User: The target is ribosomal RNA large subunit methyltransferase H, and the binder is a small designed protein.
Target sequence: MKITLASVVPRRSRSKVEGVDAMVSEYVQRSTRFTPCDAVQFESEAALLASAERQPGRPAGLLVLLDPRGKLLTSEEFAAYMGKHRDEGVQRMILAIGPADGWTNAARERAQLLFSLGRVTLPHELARAVLAEQIYRVLTILAGHPYHCGH
Starting binder sequence: DDDDDDDDDDDKKRKKRKALREQLRLFIRFFRAYLEILKRALKEAKDDGDDEDAEELESNIRDALEMLSILKDRQRSLQ

Predicted structure:
Amino acid sequence: MKITLASVVPRRSRSKVEGVDAMVSEYVQRSTRFTPCDAVQFESEAALLASAERQPGRPAGLLVLLDPRGKLLTSEEFAAYMGKHRDEGVQRMILAIGPADGWTNAARERAQLLFSLGRVTLPHELARAVLAEQIYRVLTILAGHPYHCGH
Amino acid sequence: DDDDDDDDDDDKKRKKRKALREQLRLFIRFFRAYLEILKRALKEAKDDGDDEDAEELESNIRDALEMLSILKDRQRSLQ
């Protein structure tokens, strides 16, 4: 199963602080030891949603949205969710961070799950790094790697 | 009476507290790392004479410090 960390951030709004991008890249690289994983930034919600659509040679993506009103899951619950869909044959899972104004109803209706990292507002670039670490942590739980126990 | 309902409520509350503690620990860790990144970027902006970037970074540092304080207060409230 391929995992994509997706985010909606117009190029004009992107942060110039590159140290956070390095954190994202590090966790994504670690995650590739367990499953194909990448991080992709989109100019718009529409572009992100289009990326989840089925195309010749690319199956539809299972869309999971970060939403402040979404489910608050432990790392173990999130691992169970990811493992279940992997075992059911899902080929692509897309975990997405929305624009500053939030998701539209169309995006929420398209999503398989609305998920929350917490009730605290994160800077958009930091939310990317947190989600990247959470993906890695979840993959370590599924693989029996001790990372979750030590951190 | 209804011992099963009381046990379910206690288990549900315990799981929610565990999830919140994990989230707060994670967020505090990431805000600390973010602050260090911002501080290094601020030093570089000042060294390069990039006054506009330096002012933006100082604002971001203040916001991050305020959020870190809020997170630490919430963490103490759960212990």
């Amino acid at each position: 199963m391929k995992i994509t960390l997706a985010s909606v951030v117009p190029r004009r709004s992107r942060s110039k602080v590159e140290g956070v991008d390095a954190m994202v890249s590090e966790y994504v690289q670690r995650s590739t030891r367990f499953t194909p994983c990448d991080a992709v930034q989109f100019e718009s919600e529409a572009a992100l949603l289009a990326s989840a659509e089925r195309q010749p040679g690319r199956p539809a993506g299972l869309l999971v949205l970060l939403d402040p009103r979404g489910k608050l899951l432990t790392s173990e619950e999130f691992a169970a969710y990811m493992g279940k869909h992997r075992d059911e044959g899902v080929q692509r899972m897309i975990l997405a961070i929305g624009p500053a104004d939030g998701w539209t109803n169309a995006a929420r209706e398209r999503a398989q799950l609305l998920f929350s990292l917490g009730r605290v507002t994160l800077p958009h670039e930091l939310a990317r790094a947190v989600l990247a670490e959470q993906i890695y942590r979840v993959l370590t739980i599924l693989a029996g790697h001790p990372y979750h126990c030590g951190h | 009476d209804d011992d099963d309902d009381d046990d379910d409520d206690d288990d549900k509350k315990r799981k929610k507290r565990k999830a919140l503690r994990e989230q707060l620990r994670l967020f505090i860790r990431f805000f600390r790392a973010y602050l260090e990144i911002l501080k290094r970027a601020l030093k570089e902006a000042k060294d390069d004479g990039d006054d506009e970037d330096a002012e933006e970074l100082e604002s971001n540092i203040r916001d991050a410090l305020e959020m870190l304080s809020i997170l630490k207060d919430r963490q103490r409230s759960l212990q």
Every structure and binding outcome discussed here is a computer prediction, and none has been measured. The first step makes two replacements in the binder's first helix, A19L and L26D. Is predicted binding to the target lower or higher after them?

Reply: Lower, by the prediction. In the template, binder L26 lies against the target's V130 and Q134, while A19 only just reaches the target's T74. L19 gains fuller contact with T74, but D26 has no steady partner, and neighboring Q23 loses the target's L117 and G118. A charged side chain probably suits the spot beside V130 poorly, though the pair can't be separated. The template stays as it was.

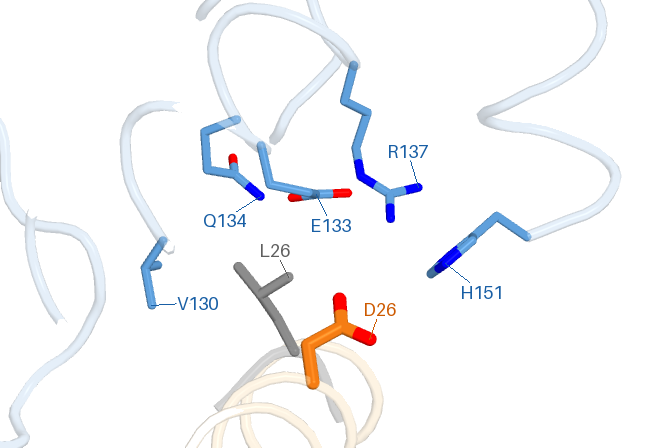
L26D in close-up, with the old side chain gray, the new one orange and the target's V130, E133, Q134, R137 and H151 blue. Dashes in these pictures mark polar contacts in a single prediction; the text goes by what most predictions agree on, which may be fewer bonds.

User: The next step keeps to helix 1 and combines F30V with A33V. Does the pair strengthen the predicted binding?

Reply: No, binding is predicted to get much weaker. Binder F30 sits among the target's M23, Y27, L126, A129, V130 and E133, and A33 also meets M23. The double variant has no reliably predicted placement, so its new contacts can't be read. Valine is much smaller than phenylalanine and may leave that pocket underfilled, but this step alone can't say which replacement does the damage. Neither is kept.

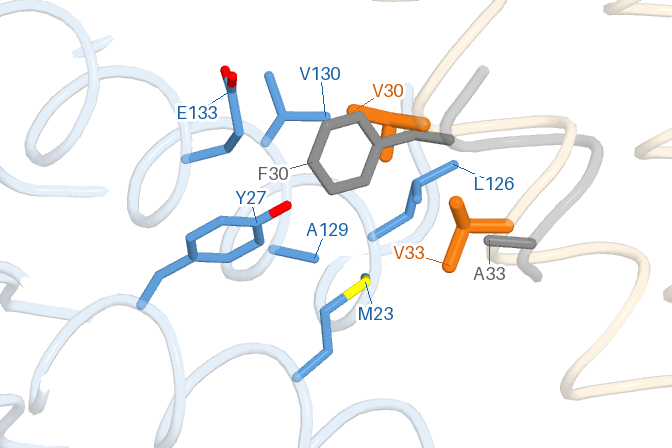
F30V and A33V in close-up, with the target's M23, Y27, L126, A129, V130 and E133.

User: Now helix 2, with M67E. Does swapping this greasy side chain for an acid hurt the predicted binding?

Reply: No, it is predicted to help. Binder M67 rests against the target's V120, and E67 still does. With the same contact before and after, the contact list doesn't explain the gain. It does show that this position doesn't need a greasy side chain. M67E joins the template.

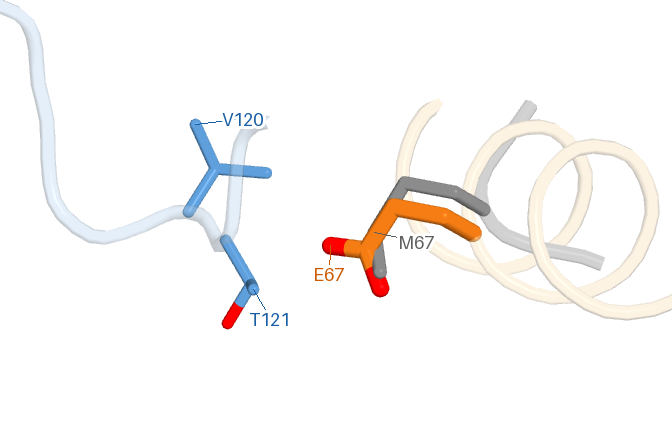
M67E in close-up, with the target's V120 and T121.

User: With E67 in place, the next step pairs K16R and F27L, both in helix 1. Do they help or hurt, as predicted?

Reply: They help, according to the model. Binder F27 touches the target's L117, G118, V120 and L122; the smaller L27 keeps only V120 and L122. R16 comes just within reach of the target's L72, where K16 had no steady contact. Nearby, binder K18 forms a salt bridge with the target's E76, and A19 and L20 now meet L72. The smaller side chain may let the helix settle better, but the credit belongs to the pair. Both are carried forward.

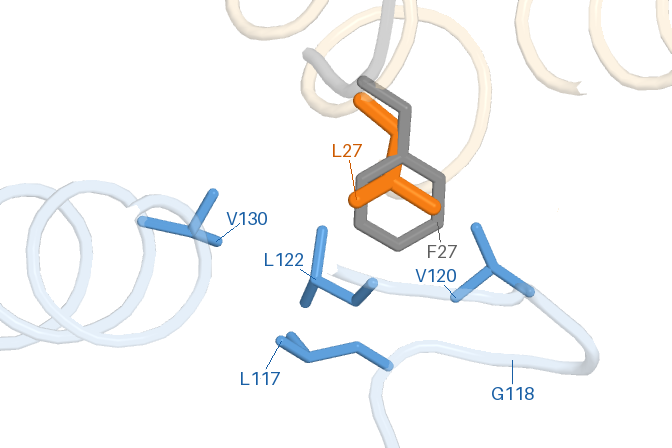
F27L in close-up, with the target's L117, G118, V120, L122 and V130.

User: The following step removes two positive charges near the start of helix 1, through K15V and K18I. How does that variant stack up against the template in predicted binding?

Reply: Roughly level. Position 15 makes only slight contact with the target's T74 and E77, whether lysine or valine. Binder K18 lies against T74 and pairs with the target's E76; I18 keeps T74 but can't make the salt bridge. That bridge may therefore add little overall, or its loss may be offset by the other change. The template keeps both lysines.

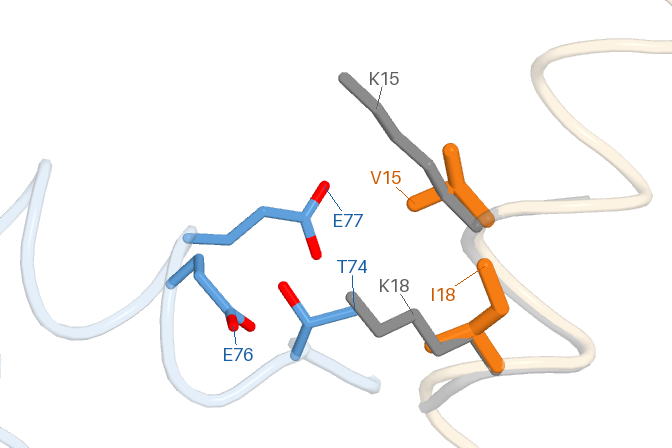
K15V and K18I in close-up, with the target's T74, E76 and E77.

User: Back in helix 2, R74L is next. Is the variant predicted to bind more tightly than the template?

Reply: No, less tightly. Binder R74 lies against the target's R119 and hydrogen-bonds to its backbone, despite the two like charges. L74 has no steady target contact, and binder L27 and F31 both lose the target's V120. Leucine's side chain can't hydrogen-bond, so a lost polar anchor is a likely reason. R74 stays.

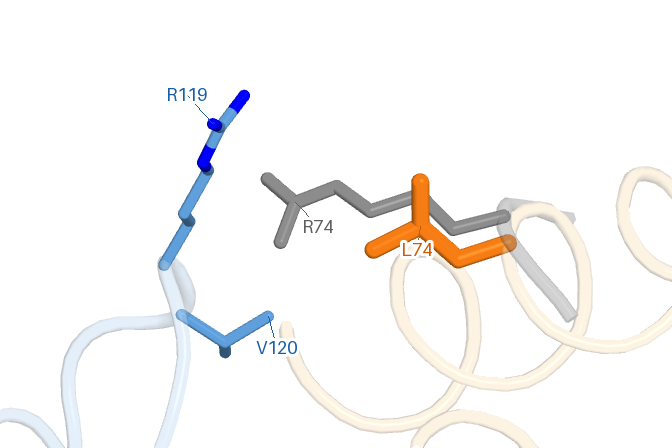
R74L in close-up, with the target's R119 and V120.

User: The next step returns to position 30 with F30Y, which keeps the ring and adds a hydroxyl. Is predicted binding lower or higher?

Reply: Lower. In the current template, binder F30 touches the target's M23, L126, A129, V130 and E133. Y30 gains hydrogen bonds to the target's E133 and Q134 but keeps contact only with V130 and E133, giving up M23, L126 and A129. The polar hydroxyl probably fits poorly in such a greasy pocket, and the new hydrogen bonds don't make up for it. F30 remains.

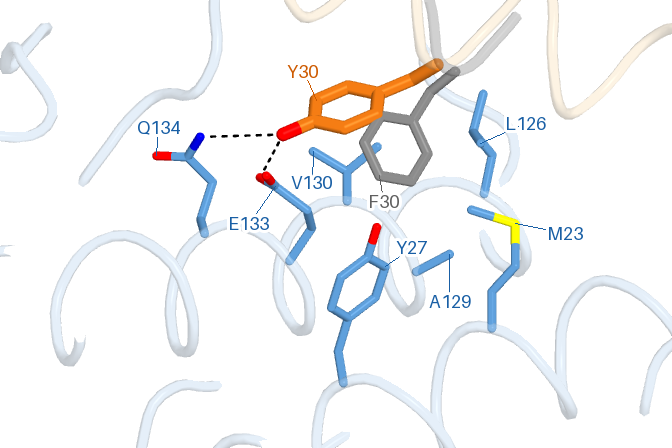
F30Y in close-up, with the target's M23, Y27, L126, A129, V130, E133 and Q134.

User: Now F30V on its own, without A33V. Does it strengthen the predicted binding?

Reply: No, binding is predicted to be far weaker. V30 still reaches the target's L126 and V130 but loses M23, A129 and E133. The likely reason is size: valine fills less of the pocket. This also clarifies the earlier double variant, since F30V is enough for a large predicted loss by itself. What A33V adds remains unknown. The template is unchanged.

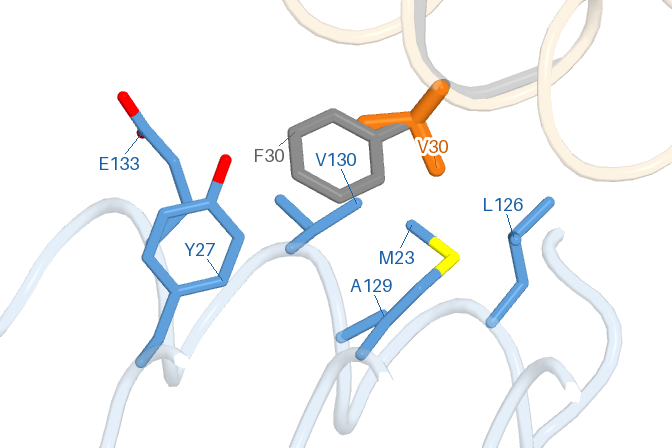
F30V in close-up, with the target's M23, Y27, L126, A129, V130 and E133.

User: The next step is L20Y in helix 1. Does it hurt the predicted binding?

Reply: No, binding is essentially unchanged in the prediction. Leucine and tyrosine both lie against the target's L72 here. Tyrosine is larger and has a hydroxyl, yet it makes the same contact, so this position seems tolerant. L20 stays in the template.

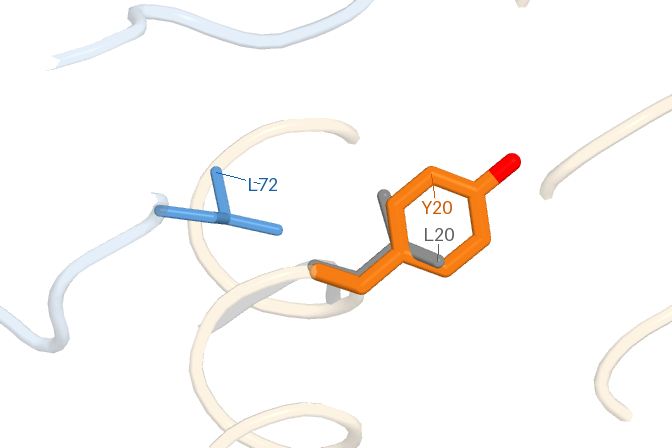
L20Y in close-up, with the target's L72.

User: F31Y makes the same swap as F30Y, one residue along. Does it help or hurt?

Reply: Neither, by the prediction. Binder F31 touches the target's V120, L122, P123 and L126, and Y31 keeps all but V120. Smaller shifts nearby go both ways: binder L27 trades V120 for V130, while Q23 trades L72 for G118. The added hydroxyl is apparently easier to accommodate here than at position 30. The template keeps F31.

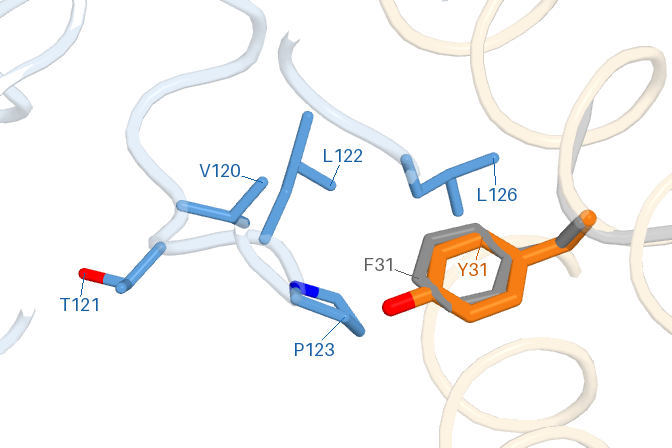
F31Y in close-up, with the target's V120, L122, P123, L126 and T121.

User: E56D, in helix 2, shortens an acid by one carbon. How does it compare with the template in predicted binding?

Reply: Roughly level. Neither E56 nor D56 has a steady contact with the target, and the charge is the same, so little change is unsurprising. E56 is retained.

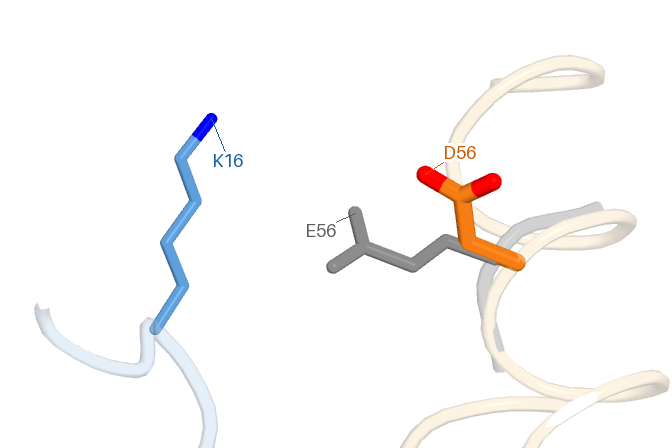
E56D in close-up, with the target's K16.

User: Next comes Q23N in helix 1, again one carbon shorter. Is the variant predicted to bind more tightly than the template?

Reply: Yes, more tightly. Binder Q23 lies against the target's L72 and L117. N23 gives up L72 but keeps L117 and adds a hydrogen bond to that residue's backbone. The shorter amide probably suits this spot better because it gains that bond. As the only change in the step, Q23N earns the predicted gain and enters the template.

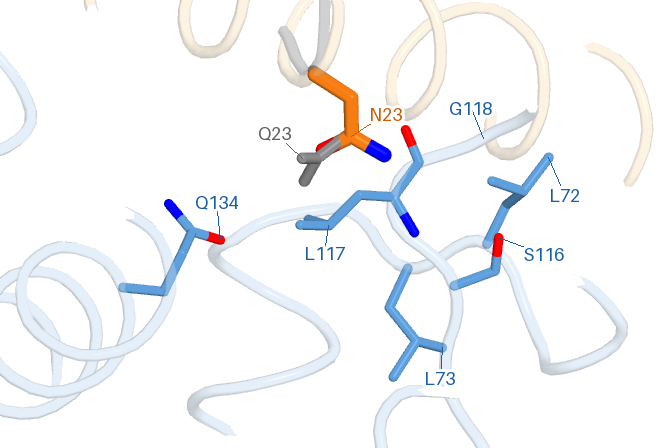
Q23N in close-up, with the target's L72, L73, S116, L117, G118 and Q134.

User: With N23 in place, the next step is its neighbor, E22D. Is predicted binding lower or higher?

Reply: Neither; it is essentially the same. Binder E22 hydrogen-bonds to the backbone of the target's S75 but sits near the like-charged E76. D22 has no steady target contact, so it loses the bond and also the unfavorable closeness. Those effects may cancel. E22 stays.

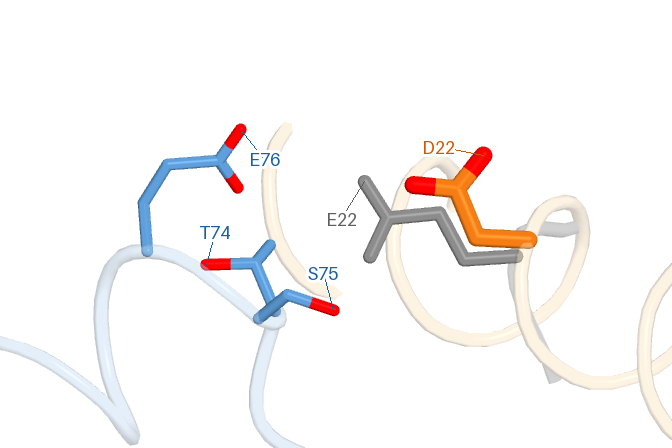
E22D in close-up, with the target's T74, S75 and E76.

User: The next step pairs I37V in helix 1 with L71F in helix 2. Do they strengthen the predicted binding?

Reply: No, binding is predicted to get weaker. Binder I37 touches the target's G19 and V20; V37 touches V17 and G19 instead. Position 71 meets the target's V120 either way, but F31 and E67 lose V120, and E67 also loses its hydrogen bond to the backbone of T121. The larger F71 may disturb its neighbors, though the two replacements can't be told apart. Neither is adopted.

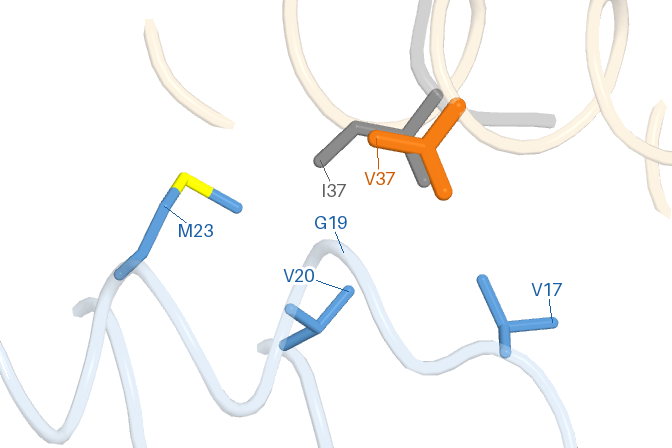
I37V in close-up, with the target's V17, G19, V20 and M23.

User: Two larger aromatics come next in helix 1, A19W and L38F. Do they hurt the predicted binding?

Reply: Yes, severely. Binder A19 lies against the target's L72, L73 and T74, while L38 just grazes V17. The variant has no reliably predicted placement, so its contacts can't be compared. Tryptophan is probably too bulky for the space alanine occupies, but L38F changes at the same time and its share is unknown. The template stays put.

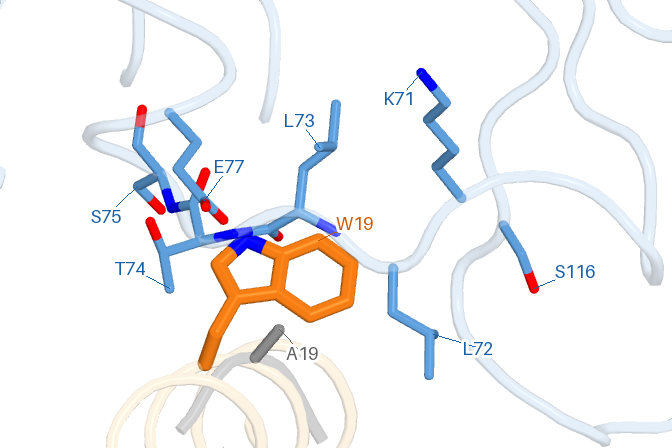
A19W laid onto the earlier design's pose, with the target's K71, L72, L73, T74, S75, E77 and S116.

User: Position 22 returns with E22N, which removes the negative charge. Does it help or hurt?

Reply: It hurts, and the predicted loss is large. N22 has no steady target contact, so the hydrogen bond to the backbone of S75 is gone. Binder K18 also loses the target's T74 and its salt bridge with E76, and A19 loses L72. Yet D22 lacked the S75 bond too and held level, so that bond can't be the whole story. One difference is that aspartate keeps the negative charge, which may matter here, though the contacts don't show why. E22 is kept.

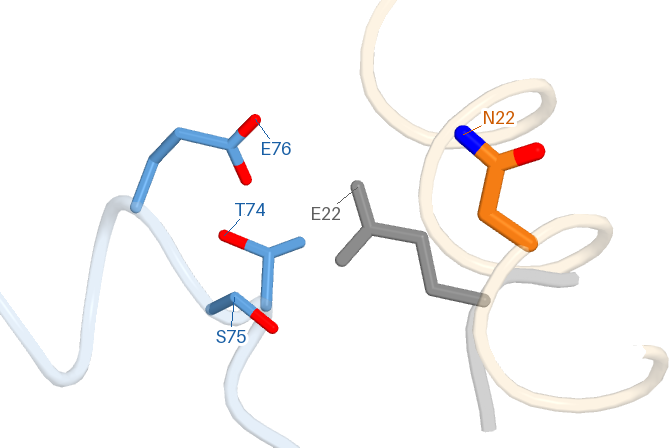
E22N in close-up, with the target's T74, S75 and E76.

User: Which design is predicted to be best overall?

Reply: It is the template carrying M67E, K16R, F27L and Q23N, predicted to bind far better than the starting design.
Best binder sequence: DDDDDDDDDDDKKRKRRKALRENLRLLIRFFRAYLEILKRALKEAKDDGDDEDAEELESNIRDALEELSILKDRQRSLQ

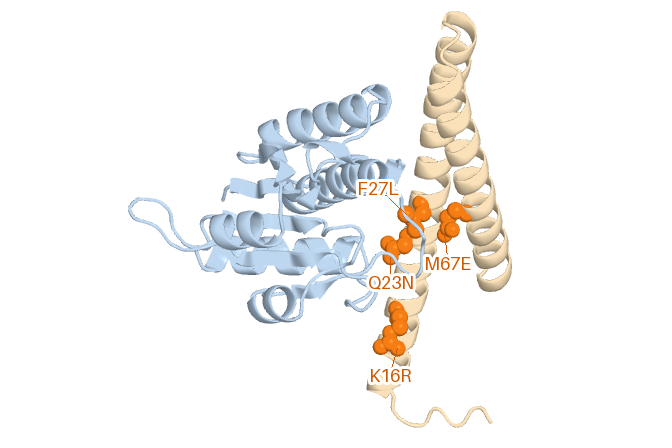
The whole complex, with the target pale blue, the binder pale orange and the side chains that differ from the start shown as orange spheres.

User: So what does this target want from a binder?

Reply: The predictions favor a helix whose greasy face covers the target's V120 to V130 stretch. F30 is the clearest anchor: it calls for a large, purely greasy ring, since tyrosine loses ground and valine loses far more. F31 needs bulk too, but tolerates a hydroxyl. L27 works well beside V120 and L122, though its gain came together with K16R. At L26, an acid is best avoided, with the caution that L26D was tested only alongside A19L.

Around the edge, polar groups do well where they find a partner. N23 bonds to the backbone of L117, and R74 to that of R119; leucine at 74 costs binding. Position 22 favors an acid of either length over asparagine. E67 is preferred to methionine, for reasons the contacts leave open. The K18 salt bridge looks optional, and L20 can be leucine or tyrosine.

Small A19 is the safer choice beside L72, L73 and T74, since both variants with a larger residue there fared worse, each with a second change. I37 and L71 are also best left alone until their replacements are tried separately. Y34 and R29, which reach the target's E125 and E133, were never varied, so their importance remains an inference from contacts alone.